# Designing a minibinder against an MmcQ/YjbR family protein

The target is an MmcQ/YjbR family DNA-binding protein from Bacteroidota, or possibly one domain of it.

Target sequence: MEEQYFNEIRKRFCSNATEIEEGKMMSFEAIKYKRKVFAFFTGNKKMVFKLGKEFNPDTQDFDINVFNPYVKRAPFNGWFEVPYSAKEYWPTLTEKSLSLLKSEM

The starting binder is a helical protein of 73 residues: SIREAFRELLDDVLYNVDDPDDANDWLRYIVVRFGDHLAPEDRREARRRLREGKKDEALIRFVLDLARSLAAQ

Predicted structure:
Amino acid sequence: MEEQYFNEIRKRFCSNATEIEEGKMMSFEAIKYKRKVFAFFTGNKKMVFKLGKEFNPDTQDFDINVFNPYVKRAPFNGWFEVPYSAKEYWPTLTEKSLSLLKSEM
Amino acid sequence: SIREAFRELLDDVLYNVDDPDDANDWLRYIVVRFGDHLAPEDRREARRRLREGKKDEALIRFVLDLARSLAAQ
């Protein structure tokens, strides 16, 4: 369910541009633009997106949190995780992270 | 092997990541994941370099040398 929906999103983005490709990052299934990762799927059945250091998850009206793969350590900076319960936002956030990556290139 | 796993993850960062802040986050993740296999002084030095927040040749060489030291165990 969760991974299948991620795969559908990834296939849709890859089919729309040759620069968007499937791949892996740290064994996570990922989406890349010109070889650079901007979104991926975790073993916790969530998607993770690069949205930047200025993005504030607390102002959103859906479940989104800073990506933290640790128990007692600082989280990643500028990456955010969204559970399957908020999957309706996964496509929009994939587009947002792609746009951010393009703007930084 | 542990050496091969460490090397593969390091190659992922070097190949797939341009943003130095992102690279630092991923390198820290690798060091934490393999921290129990590092000598205490090496783990301390890795954490110090990663706290400085730079992806540069010196940091990359240091992490590669850690991979070699893991193979010696």
């Amino acid at each position: 369910m969760e991974e299948q929906y991620f795969n559908e999103i990834r296939k849709r983005f890859c089919s729309n541009a040759t620069e968007i490709e499937e791949g892996k990052m740290m064994s996570f299934e990922a989406i890349k633009y010109k070889r650079k990762v901007f979104a991926f799927f975790t073993g916790n059945k969530k998607m993770v997106f690069k949205l930047g250091k200025e993005f504030n998850p607390d102002t959103q009206d859906f479940d989104i949190n800073v990506f933290n793969p640790y128990v007692k350590r600082a989280p990643f900076n500028g990456w955010f995780e969204v559970p399957y319960s908020a999957k309706e936002y996964w496509p929009t956030l994939t587009e947002k992270s792609l746009s951010l990556l393009k703007s930084e290139m | 092997s542990i050496r091969e796993a460490f090397r593969e993850l390091l190659d992922d960062v070097l190949y797939n990541v341009d943003d130095p802040d992102d690279a630092n986050d991923w390198l820290r993740y690798i060091v934490v994941r393999f921290g129990d296999h590092l000598a205490p002084e090496d783990r301390r030095e890795a954490r110090r370099r990663l706290r400085e927040g730079k992806k540069d040749e010196a940091l990359i060489r240091f992490v590669l040398d850690l991979a070699r030291s893991l193979a010696a165990q």

The target's site spans strands and loops, with hydrophobic residues (Met25, Met26, Tyr70, Phe76) alongside basic ones (Lys32, Arg35, Lys36, Lys50, Lys53, Arg73). Every structure and binding effect here is computed rather than measured. All mutations are in the binder, and each variant is built from and compared with the running best, initially the starting design.

## Variant 1

Q: If we swap in Leu64Lys, does the binder hold the target any differently?

A: Yes, it is predicted to hold far better, and this becomes the running best. Position 64, in helix 4, has no lasting target contact before or after, but the pose shifts. Binder Glu8 now reaches target Lys24 and Ser27, and Asp11 pairs with target Lys32, while Leu9 leaves target Met26. The effect appears indirect.

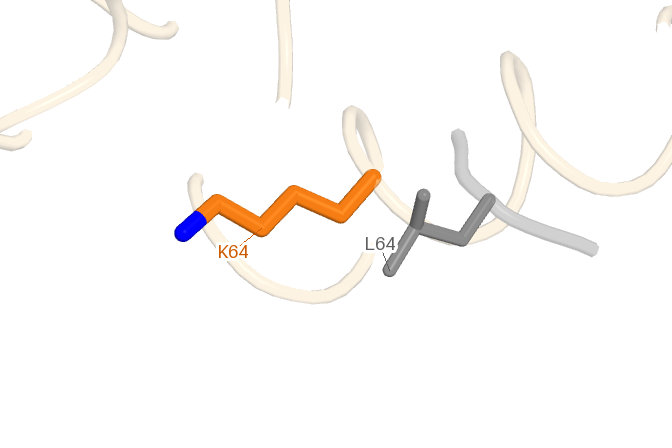
Leu64Lys, with the old binder overlaid on the new pose, old side chain gray and new orange; target residues, blue in close-ups, are too distant to appear. Dashes in these pictures mark polar contacts in a single prediction; a bond that most other predictions lack is treated as absent in the text.

## Variant 2

Q: Give a verdict on Asp25Leu + Arg33Phe: tighter, looser or the same?

A: Far looser, by prediction, with no reliable pose. In helix 2, Asp25 lies against target Phe76 and hydrogen-bonds to the Asn77 backbone, while Arg33 bonds to target Ser27. Neither hydrophobic replacement can supply those side-chain bonds, and either could be responsible.

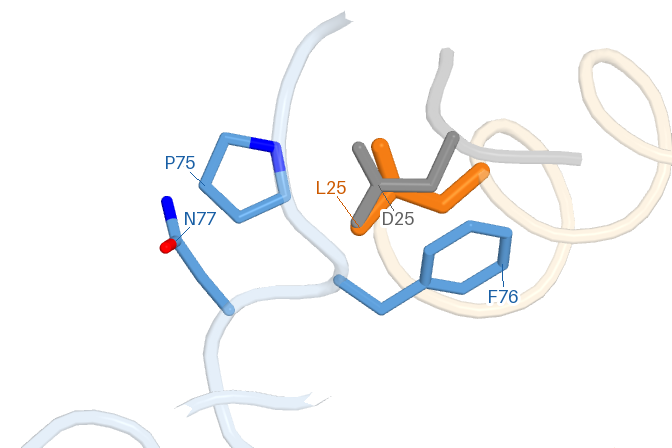
Asp25Leu with target Pro75, Phe76 and Asn77.

## Variant 3

Q: How does Tyr15Glu + Asn16Met affect affinity?

A: Predicted affinity falls sharply, and no dependable pose emerges. In helix 1, Tyr15 rests against and hydrogen-bonds to target Arg35, while Asn16 only grazes target Met25, Lys36, Val37 and Trp79. Losing the ring may matter, but this pair cannot establish that.

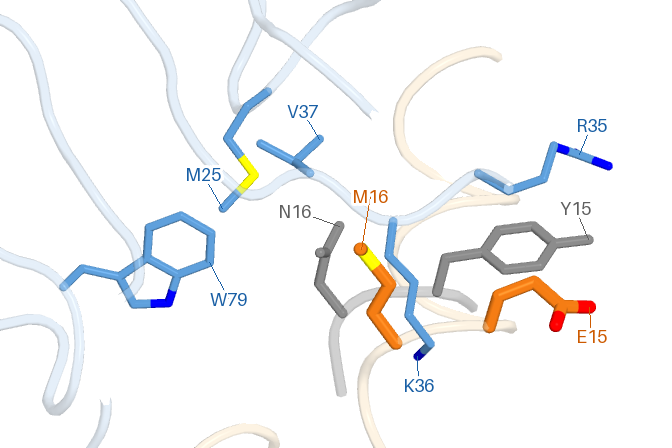
Tyr15Glu + Asn16Met overlaid on the earlier pose, with target Met25, Arg35, Lys36, Val37 and Trp79.

## Variant 4

Q: How would binding shift with Tyr29His?

A: It is expected to weaken. Tyr29, in helix 2, lies against target Met26 and Phe76, and its backbone hydrogen-bonds to target Tyr70. Histidine still contacts all of them, but its smaller, more polar ring probably suits this hydrophobic patch less well.

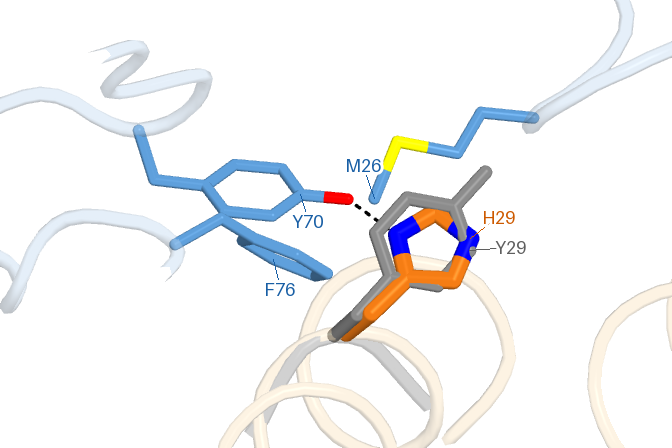
Tyr29His with target Met26, Tyr70 and Phe76.

## Variant 5

Q: Would Arg28Lys be a gain or a loss?

A: Neither, as modelled, so the running best stands. Arg28, in helix 2, leans on target Tyr70 and Arg73, whereas lysine merely brushes Arg73 and Ala74. That packing seems to contribute little.

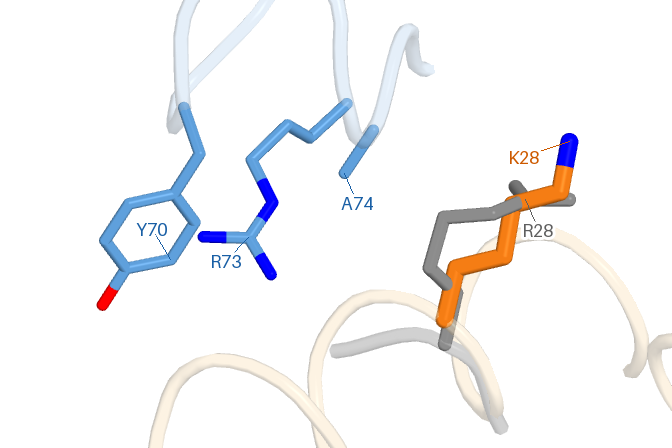
Arg28Lys with target Tyr70, Arg73 and Ala74.

## Variant 6

Q: Does Tyr15His + Asp25Pro improve or worsen binding?

A: It greatly worsens predicted binding, leaving the pose uncertain. Histidine shortens the side chain facing target Arg35. Proline cannot reproduce Asp25's bond to the target Asn77 backbone and may distort helix 2. Their effects cannot be separated.

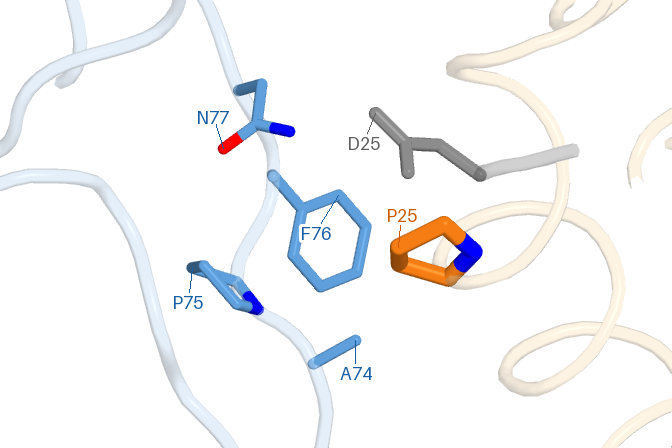
Asp25Pro with target Ala74, Pro75, Phe76 and Asn77.

## Variant 7

Q: If we swap in Asp21Glu + Trp26Asp, does the hold change?

A: Yes, the computed hold is far weaker, with no trustworthy pose. In helix 2, Asp21 only skims target Lys53, but Trp26 nestles against target Met25, Met26 and Phe76. Putting a small, charged group into that greasy patch is the likelier cause, though it is not isolated.

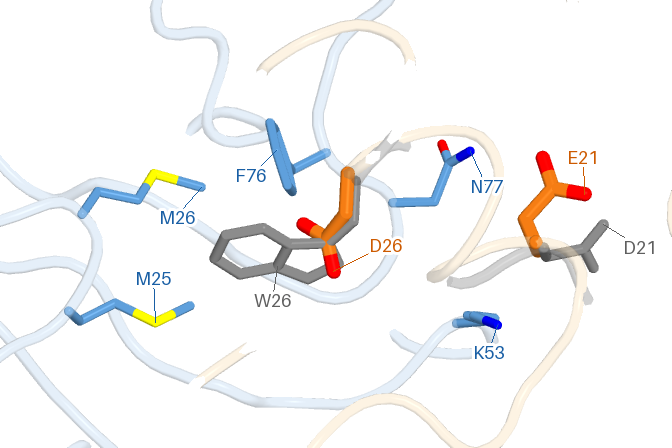
Asp21Glu + Trp26Asp overlaid on the earlier pose, with target Met25, Met26, Lys53, Phe76 and Asn77.

## Variant 8

Q: What is the verdict on Asp22Tyr + Val32Phe?

A: Looser, the prediction says. Both sit in helix 2. Tyr22 trades a salt bridge with target Lys53 for packing against Lys50 and Lys53, while Phe32 keeps valine's contact with target Tyr70 but loses Arg73. Binder Asp18 also loses its salt bridges, so poorer charge pairing may contribute.

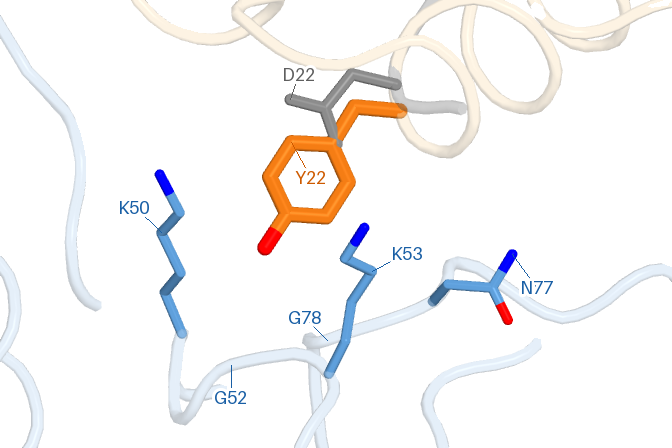
Asp22Tyr with target Lys50, Gly52, Lys53, Asn77 and Gly78.

## Variant 9

Q: What does Asp18Asn + Arg33Asn do to affinity?

A: Predicted affinity decreases. Asp18, in the loop after helix 1, forms salt bridges with target Lys36 and Lys50, whereas neutral asparagine keeps only a hydrogen bond to Lys36. The shorter Asn33 no longer reaches target Ser27. Either loss could account for the decline.

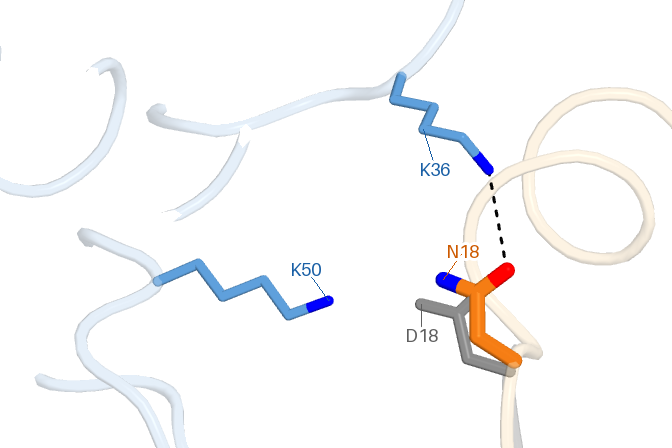
Asp18Asn with target Lys36 and Lys50.

## Variant 10

Q: How would binding shift if the binder took on Asp19Glu?

A: It is predicted to stay about level, and the mutation is not kept. This loop residue's salt bridge with target Lys53 fades to a glancing contact, and binder Asp18 parts from target Lys50. Neither pairing seems essential, perhaps because the loop remains acidic.

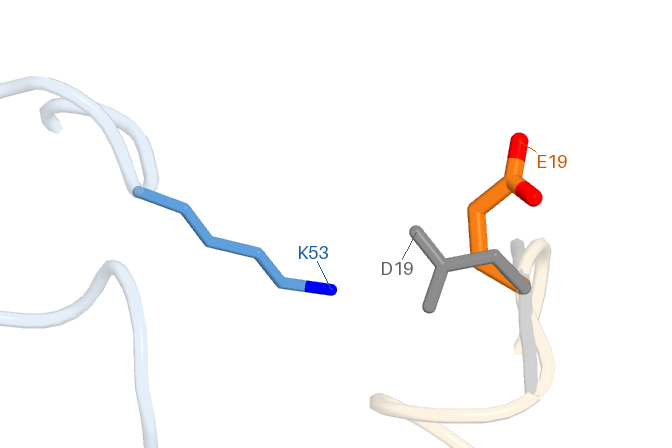
Asp19Glu with target Lys53.

## Variant 11

Q: Is Tyr29Leu a gain or a loss?

A: A large predicted loss. Leucine still touches target Met26 and Phe76, but the backbone hydrogen bond to Tyr70 disappears, as do salt bridges from binder Asp18 and Asp22 to target Lys50 and Lys53, respectively. Together with the histidine result, this suggests that a large aromatic ring helps seat helix 2.

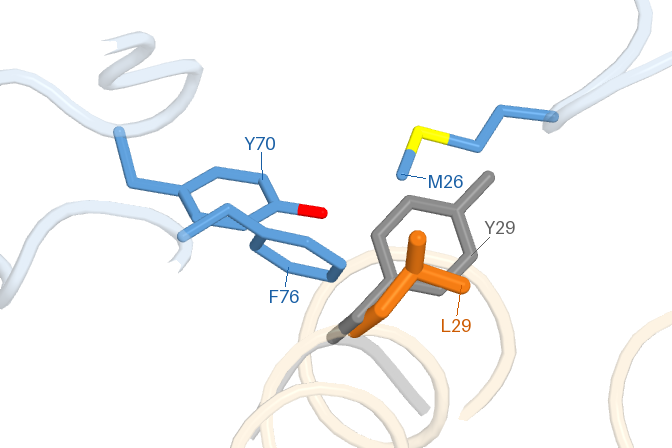
Tyr29Leu with target Met26, Tyr70 and Phe76.

## Variant 12

Q: Can you tell whether Tyr29Met + Arg33Glu improves or worsens binding?

A: It markedly worsens computed binding, and no convincing pose is found. Flexible methionine replaces the ring beside target Met26 and Phe76, while glutamate reverses the charge beside target Ser27. This fits a preference for tyrosine at 29, although Glu33 may share the blame.

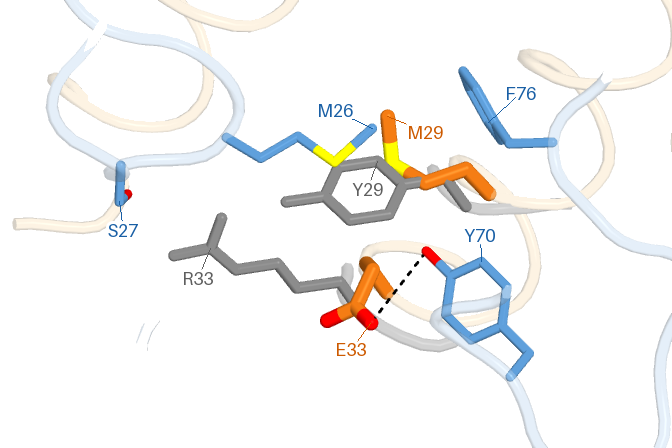
Tyr29Met + Arg33Glu with target Met26, Ser27, Tyr70 and Phe76.

## Variant 13

Q: With Tyr15Glu alone, does the binder hold on any differently?

A: Yes, its predicted hold loosens. Glutamate keeps the backbone bond to target Lys36 and gains a salt bridge with Lys32, but gives up tyrosine's contacts with Arg35. Binder Asp11 loses its bridges to target Lys32 and Arg35, so the new acid may simply displace an existing one. The milder drop than in variant 3 suggests that Asn16Met adds harm there.

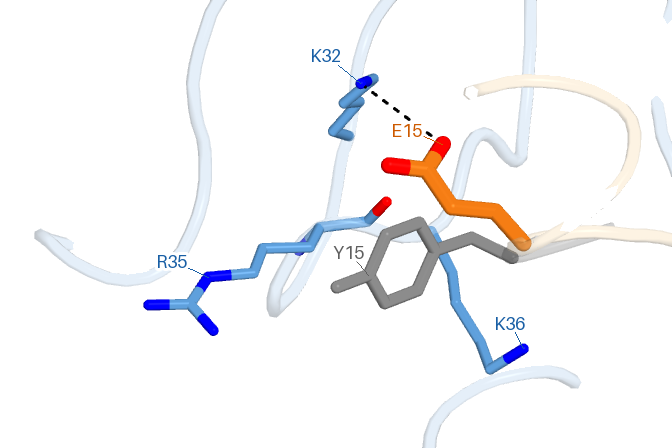
Tyr15Glu with target Lys32, Arg35 and Lys36.

## Variant 14

Q: Is binding tighter, looser or the same with Asp12Thr + Arg33Tyr?

A: Looser, as modelled. In helix 1, Thr12 preserves aspartate's contact with target Met25 and its bond to the Met26 backbone. Tyr33 leaves target Ser27 for Tyr70 and the Pro69 backbone, and binder Glu8 moves from target Lys24 and Ser27 to Met26. The new contacts apparently fail to compensate, though neither mutation is tested alone.

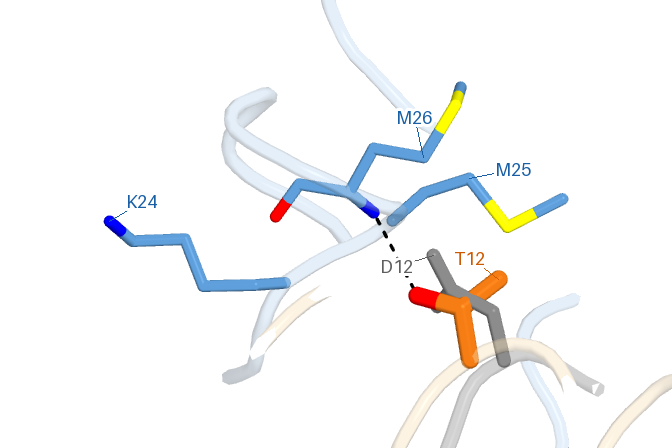
Asp12Thr with target Lys24, Met25 and Met26.

## Variant 15

Q: Evaluate the effect of Asp11Glu + Asn16Gln on affinity.

A: Predicted affinity increases, making this the new running best. Both mutations lengthen a helix 1 side chain while preserving its chemistry. Glu11 retains the salt bridges to target Lys32 and Arg35, and Gln16 settles against target Met25, which asparagine only grazes. Extra reach at either position may help, and the gain comes despite binder Asp18 losing target Lys50.

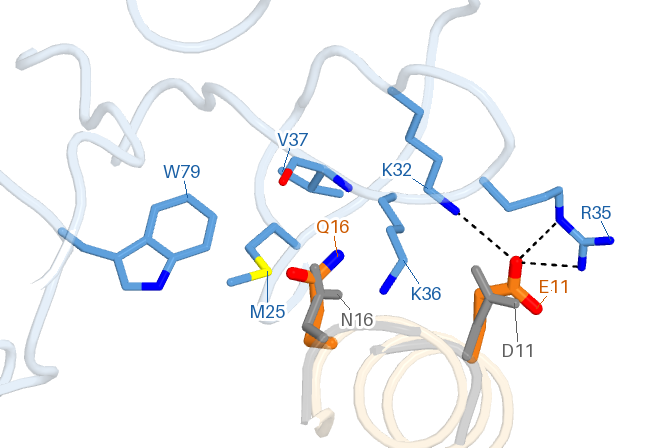
Asp11Glu + Asn16Gln with target Met25, Lys32, Arg35, Lys36, Val37 and Trp79.

## Variant 16

Q: How would binding shift with Trp26Phe + Glu45Arg?

A: It is expected to weaken greatly. Phe26 keeps target Met25 but loses Met26 and Phe76, and salt bridges from binder Glu11 and Asp22 to target Arg35 and Lys53, respectively, also go. Position 45, in helix 3, makes no stable target contact either way. The smaller ring is the likelier cause, but variant 1 shows that distant mutations can matter.

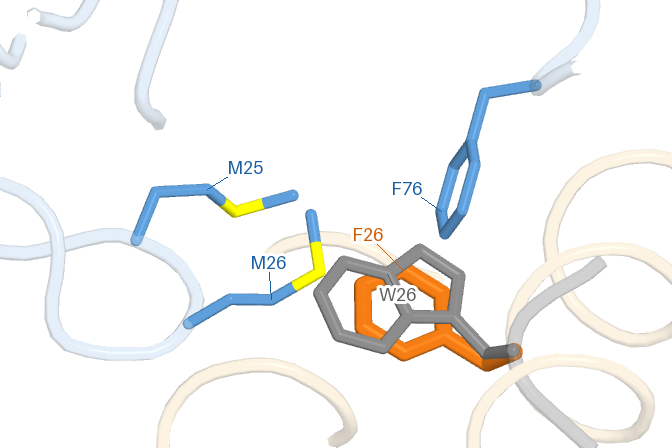
Trp26Phe with target Met25, Met26 and Phe76.

## What this target wants

The best design is variant 15, carrying Asp11Glu + Asn16Gln + Leu64Lys. It has a confidently modelled interface and is predicted to bind far better than the start.

Final sequence: SIREAFRELLEDVLYQVDDPDDANDWLRYIVVRFGDHLAPEDRREARRRLREGKKDEALIRFVKDLARSLAAQ

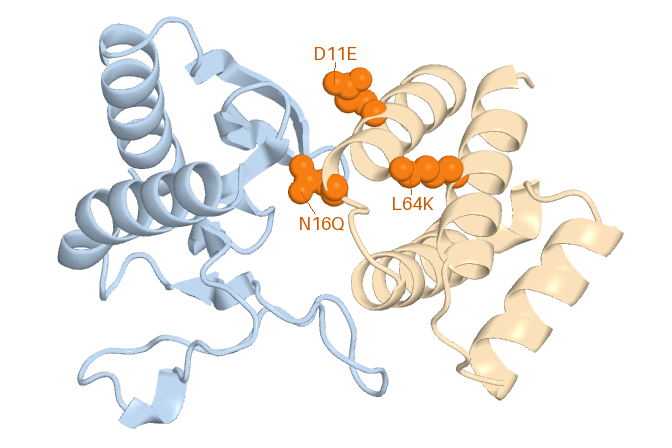
The final complex, with the target pale blue, the binder pale orange and side chains that differ from the start as orange spheres.

The predictions favor large aromatics at the binder's core contacts: Trp26 and Tyr29 against the target's Met25, Met26 and Phe76 patch, and Tyr15 against target Arg35. Around them, they favor acids facing the target's basic residues, with Glu11 at Lys32 and Arg35, Asp18 at Lys36 and Asp22 at Lys53. Gln16, paired with Glu11, suits the edge of target Met25, and Lys64 helps from outside the interface.

Binder positions 19 and 28 tolerate the conservative swaps tried. Asp25 and Arg33 seem worth keeping, though they are only changed in pairs and Arg33 is not among the final contacts. Above all, the predictions argue against shrinking the key aromatics, replacing them with charges, or stripping acids from the rim.